Client: The target is RelE, an addiction module toxin from the Patescibacteria group. Its sequence is: MIKLFIHSEVIEDIKLCHKKWYQTLGREMPRIRRLLVIDGKMPGEGPIHHIKRSELINKIFHARINLPNENIGKLKGPRIVYIRGELGTLKIVYIGGHKDKRYDDAHYLVEMIEARFDSGRFIDYGEDIDLDGI

The starting minibinder is: MSEERGEELYERVAEYFRKYGKYPTDAVEAVLDFALSSREARRYFREYIIDVALYYFDEEDLERFARWLRGLSDEEFRAFVLYYRKKVREARAQ

The predicted pose of the binder on its target:
Amino acid sequence: MIKLFIHSEVIEDIKLCHKKWYQTLGREMPRIRRLLVIDGKMPGEGPIHHIKRSELINKIFHARINLPNENIGKLKGPRIVYIRGELGTLKIVYIGGHKDKRYDDAHYLVEMIEARFDSGRFIDYGEDIDLDGI
Amino acid sequence: MSEERGEELYERVAEYFRKYGKYPTDAVEAVLDFALSSREARRYFREYIIDVALYYFDEEDLERFARWLRGLSDEEFRAFVLYYRKKVREARAQ
């Protein structure tokens, strides 16, 4: 079983997604949370390269999320970014996608991820956190 | 719902993936056990399989596969999951 955390800024990422790009993202988050806890990864996860921090090298992954009610397609759908830590931990650090300039710029994305990691503002992502409609 | 139907559905999923040189071989028995716990858990797993297809499939195959898989009744999908778990357990025992 995975210990799953979510960065406080990801709450704001989801709000922005709801406002601009992915209206049903929060509705799918319980599925994403449950399967991350059980499986420890998203299907089709890939590494994020060019990380400068030694403690993060080879520990940051991204993946697509299908949204059954939005028909977004492969290229423009949401992405999730998470850090795989020690002792069976996962830390969700960003949610958005290629419609978000912060994600579409690799240099900015890496700097944002590293800054969020350094901030330490991760909370336990349990069933008590409801992200639908925020 | 019979094991024969589960096997048929398993082979249909495998057929979709064969074009891409992939097979949902994930040995995560815990996910299959979760899927068998409730109808809602099966809905989560159904979308998880579509998440896998989202990564590998071209757009046309993805749309066709997702429509087909989402169109299965819960009974049919449960039969698929049972057969899948049987295959995973058999592979692990080897």

Where does it sit?

Consultant: Mainly through its third helix, it covers a site made of the target's helix from Pro30 to Asp39, the loop around Pro43, the stretch from Arg64 to Pro68, and Lys74. Every structure and binding verdict here comes from computation rather than experiment.

Client: What does R70Y do in the binder's fourth helix?

Consultant: It comes out far behind the start in the prediction. Arg70 hydrogen-bonds to target Asn66 and rests against Pro68. With tyrosine, no reliable binding arrangement emerges, perhaps because a rigid ring cannot reproduce arginine's flexible reach.

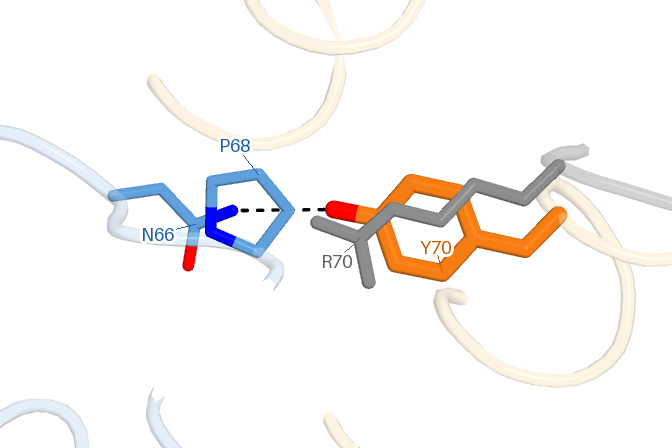
R70Y beside target Asn66 and Pro68, with the old side chain gray, the new one orange and target residues blue. In every panel, a dashed line is a polar contact in that particular model; the text goes by what most predictions agree on, which may be fewer bonds.

Client: And L54S, in the third helix?

Consultant: That is predicted to impair binding greatly. Leu54 nestles against target Arg64, Asn66 and Lys74, while the serine design has no dependable placement. Serine is probably too small and polar to fill that space.

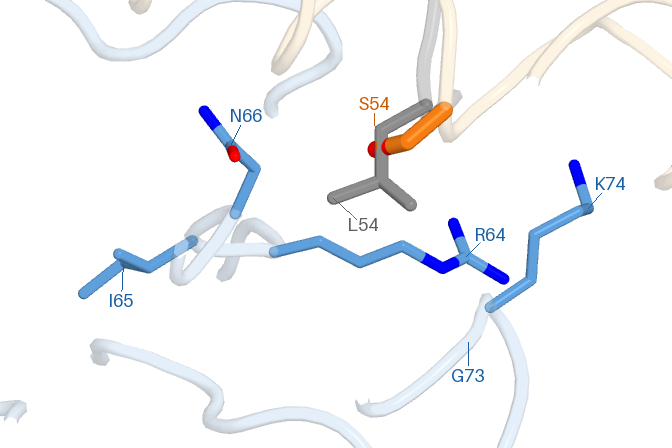
L54S laid onto the earlier pose, with target Arg64, Asn66 and Lys74.

Client: What about F57Q, in the following loop?

Consultant: A much weaker binder is expected. Phe57 hydrogen-bonds to target Lys74 through its backbone, which glutamine could also do, so that contact doesn't explain why the complex becomes uncertain.

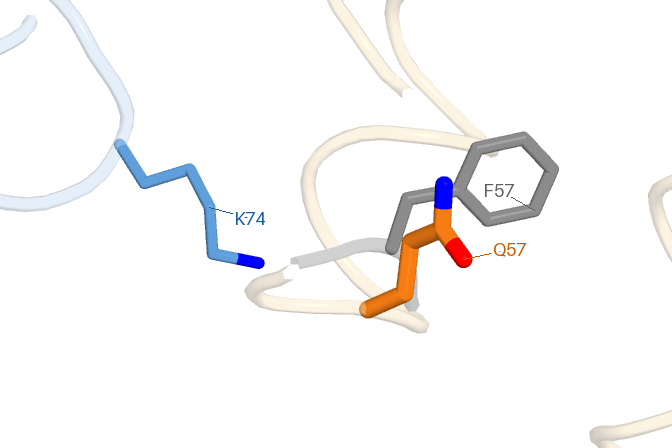
F57Q superimposed on the earlier pose, near target Lys74.

Client: How does F34Y+R43E+E47I fare, across the second and third helices?

Consultant: It falls far behind the start in the prediction, with no settled placement. Binder Phe34 lies against target Arg34, Leu35 and Ile38, while binder Arg43 has no steady partner. Glu47 touches target Arg31 and Pro68 and hydrogen-bonds to Asn66. Isoleucine cannot make the side-chain bond, but no single mutation can be blamed.

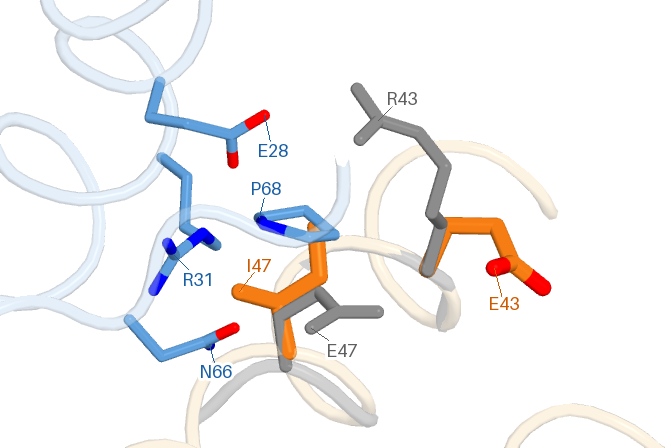
E47I and R43E laid onto the earlier pose, with target Glu28, Arg31, Asn66 and Pro68.

Client: What happens with Y48F, in the third helix?

Consultant: It is predicted to impair binding. Tyr48 touches target Leu35 and Pro43 and hydrogen-bonds to Asp39. Phenylalanine lacks the hydroxyl, and the binder sits differently, with the ring against target Leu35, Ile38 and Asp39. The hydroxyl may help set the orientation.

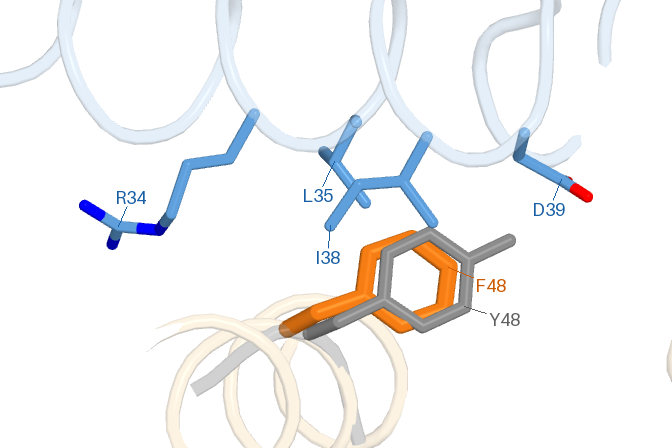
Y48F with the old binder laid onto the new pose, near target Leu35, Ile38 and Asp39.

Client: And the loop mutations D26R+V28S+D58S?

Consultant: This design comes out far ahead in the prediction and becomes the current lead. Val28 only grazes target Asp39, whereas Ser28 hydrogen-bonds to it, plausibly a better match for a carboxylate. Position 26 gives up its salt bridge to target Lys41, and position 58 still just brushes Lys74.

Elsewhere, binder Tyr55 gains hydrogen bonds to the backbones of target Gly44 and Arg64, plus packing against Arg64. Binder Val31 loses target Ile38, and Tyr48 loses its bond to Asp39. The three mutations' contributions cannot be separated.

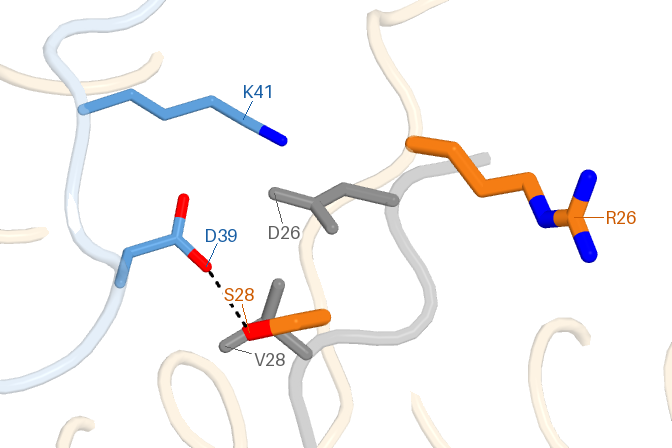
V28S and D26R with target Asp39 and Lys41.

Client: Building on that, what does the loop mutation K22R do?

Consultant: It is expected to give a weaker binder than the current lead. Neither residue steadily touches the target. Binder Tyr48 regains its bond to target Asp39, so the contacts don't account for the decline.

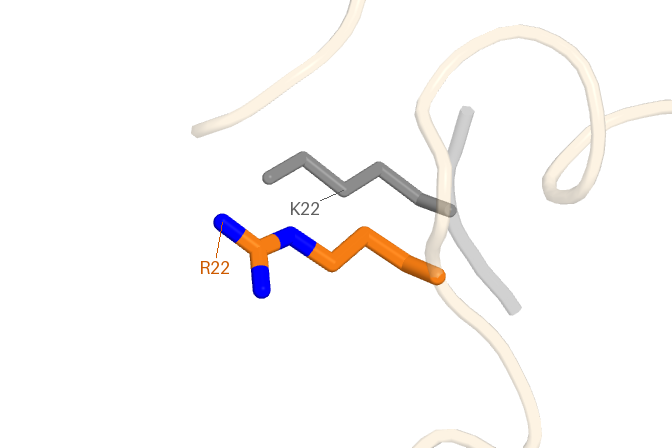
K22R, with no target residue close enough to draw.

Client: And V13A, in the first helix?

Consultant: It comes out behind in the prediction. Position 13 has no stable target contact either way, and the Tyr48 bond again returns. A smaller side chain might loosen the binder's own fold, though that is conjecture.

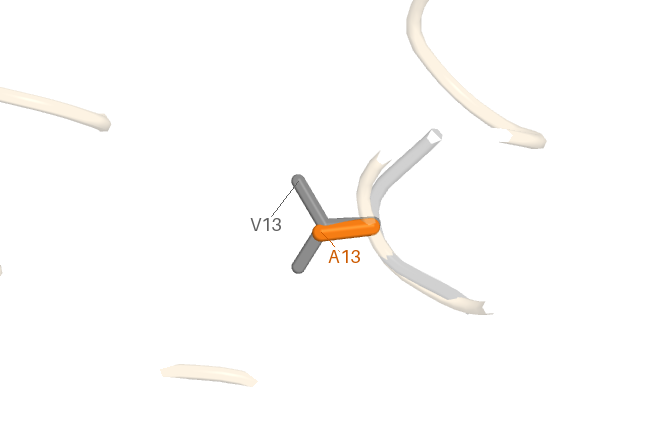
V13A, with no target residue within drawing range.

Client: What about L54R?

Consultant: Binding is predicted to suffer badly. Leucine's packing against target Arg64, Asn66 and Lys74 gives way to a different pose, with Arg54 against the like-charged target Arg31. Together with the serine result, this suggests the position needs nonpolar bulk.

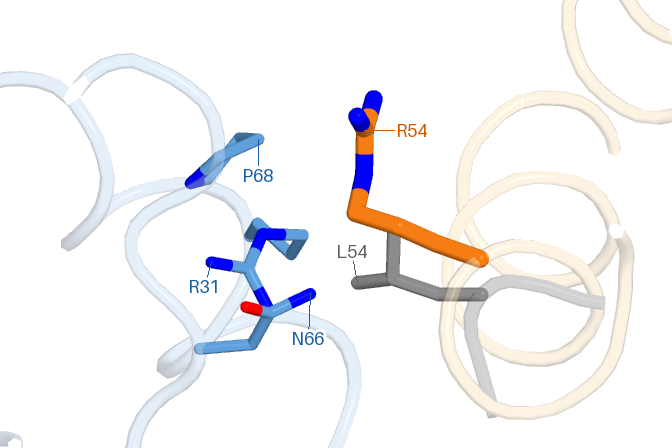
L54R with the old binder laid onto the new pose, near target Arg31, Asn66 and Pro68.

Client: How does S28G+F34A+Y48F compare?

Consultant: It lands far behind the current lead in the prediction. Gly28 loses the bond to target Asp39, and Ala34 loses the packing against target Arg34 and Ile38. The binder shifts, with Phe48 against target Leu35, Ile38 and Asp39. That resembles Y48F alone, although all three mutations may contribute.

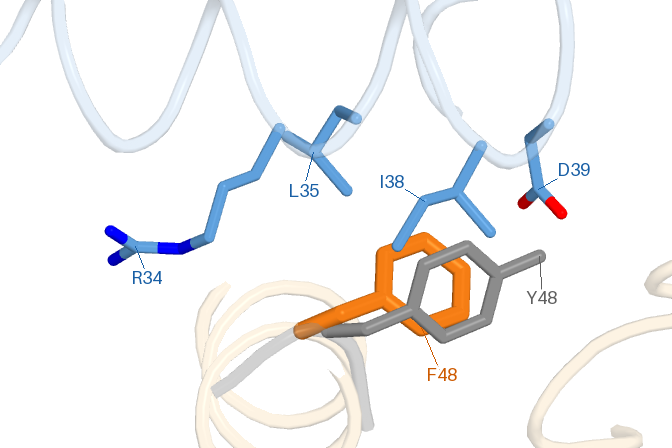
Y48F in this combination, with the old binder laid onto the new pose beside target Leu35, Ile38 and Asp39.

Client: And Y44V+E47Q+Y55H, all in the third helix?

Consultant: This is expected to be a much weaker binder, and its placement is uncertain. Tyr44 covers target Pro30, Arg31 and Arg34, where valine offers less surface. Gln47 removes a negative charge beside target Arg31, and His55 may be too short to bridge the backbones of target Gly44 and Arg64. Any of these could matter.

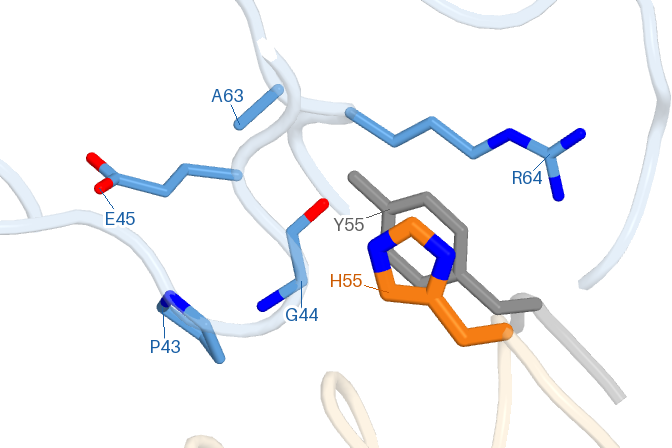
Y55H with target Pro43, Gly44, Glu45, Ala63 and Arg64.

Client: What does S28T+I50L+Y55R give?

Consultant: It is predicted to impair binding severely, leaving no convincing complex. Threonine keeps a hydroxyl at the position facing target Asp39, and leucine stays nonpolar where Ile50 touches target Asn66. Replacing Tyr55 with a positive charge beside target Arg64 looks most disruptive, but this design doesn't isolate it.

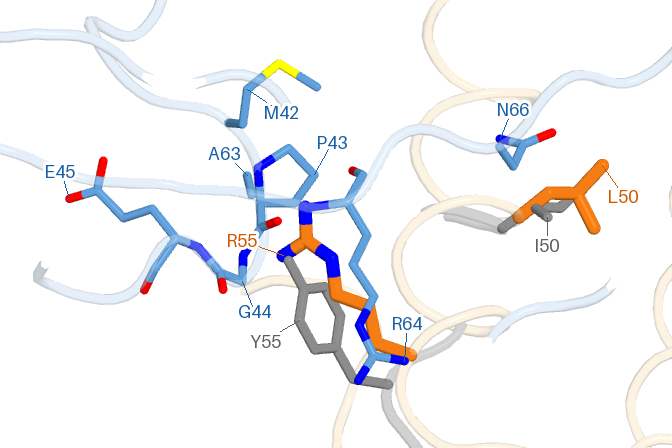
Y55R and I50L laid onto the earlier pose, near target Gly44, Arg64 and Asn66.

Client: What about A27P, in the loop beside Ser28?

Consultant: It is predicted to improve binding and is carried into the current lead. Neither alanine nor proline steadily contacts the target, but binder Leu54 gains packing against target Ile65. Proline restricts the backbone, so it may hold the loop in a useful shape.

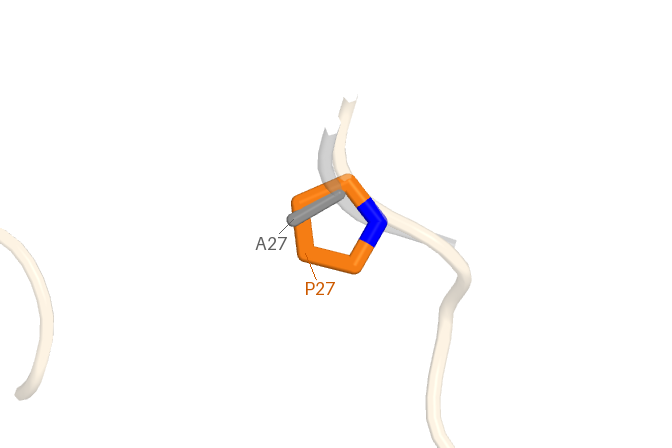
A27P, with no target residue near enough to show.

Client: And Y44L+L54A+E59Q, in the third and fourth helices?

Consultant: The prediction puts it far behind the current lead, without a trustworthy pose. It removes the ring lying on target Pro30, Arg31 and Arg34 and trims the leucine against target Arg64, Ile65, Asn66 and Lys74. It also neutralizes Glu59, which touches target Gly73 and Lys74 and hydrogen-bonds to the latter's backbone. The individual costs are unknown.

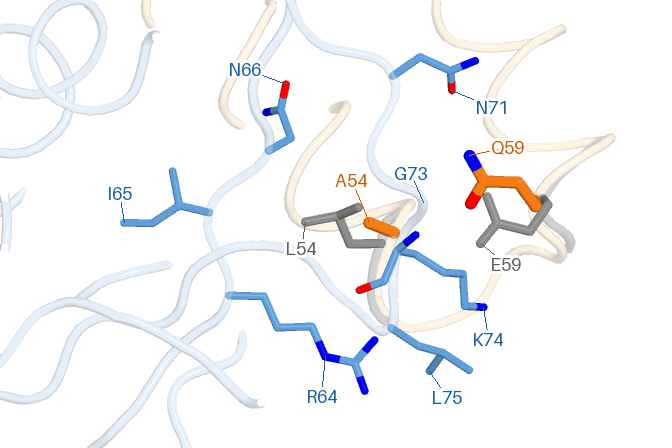
L54A and E59Q laid onto the earlier pose, with target Arg64, Ile65, Asn66, Gly73 and Lys74.

Client: How does D51W fare, in the third helix?

Consultant: A far weaker binder is expected. Asp51 forms a salt bridge with target Arg31 and hydrogen-bonds to both the backbone and side chain of Asn66. Bulky, uncharged tryptophan probably cannot sustain that network, and no clear docking emerges.

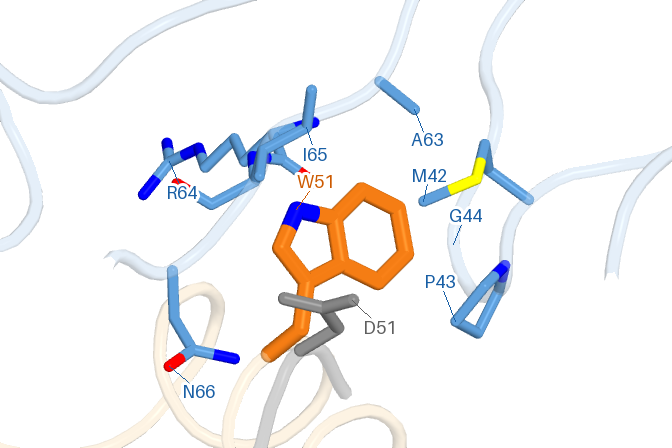
D51W superimposed on the earlier pose, near target Pro43, Arg64 and Asn66.

Client: And Y44K?

Consultant: It comes out far behind in the prediction, with its placement unresolved. Tyrosine offers a flat, neutral face to target Pro30, Arg31 and Arg34. Lysine lacks that face and may be repelled by the arginines.

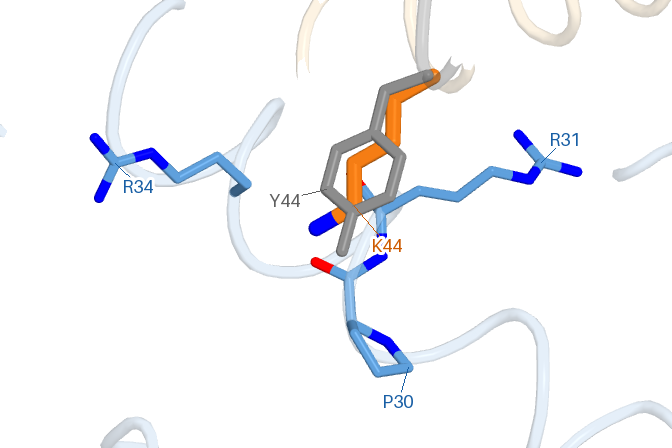
Y44K laid onto the earlier pose, with target Pro30, Arg31 and Arg34.

Client: Which design is best overall?

Consultant: D26R+A27P+V28S+D58S, which comes out far ahead of the start in the prediction and has a confidently modelled interface. Its sequence is: MSEERGEELYERVAEYFRKYGKYPTRPSEAVLDFALSSREARRYFREYIIDVALYYFSEEDLERFARWLRGLSDEEFRAFVLYYRKKVREARAQ

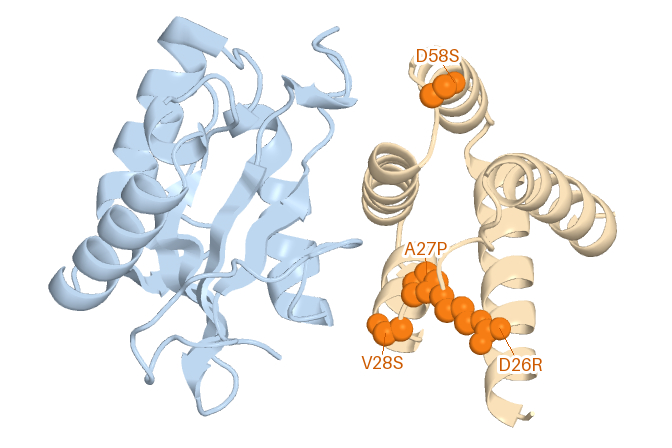
The final complex, with the target pale blue, the binder pale orange and side chains that differ from the start as orange spheres.

Client: So what does this target want from a binder?

Consultant: The predictions favor a helix presenting an aromatic ring at 44 against target Arg31 and Arg34, a small acid at 51 linking Arg31 and Asn66, and nonpolar bulk at 54. They prefer tyrosine to phenylalanine at 48, although its bond to target Asp39 is absent from the best design. Beyond that helix, they favor keeping Phe57 and having Arg70 reach target Asn66.

Binder Phe34 for packing, and Ser28, Glu47, Tyr55 and Glu59 for hydrogen bonds, also look useful, though that evidence comes from combined mutations. Proline at 27 appears to help indirectly. The predictions argue against shrinking the packing residues, crowding position 51, or placing positive charge at 44 or 54, beside the target's basic side chains.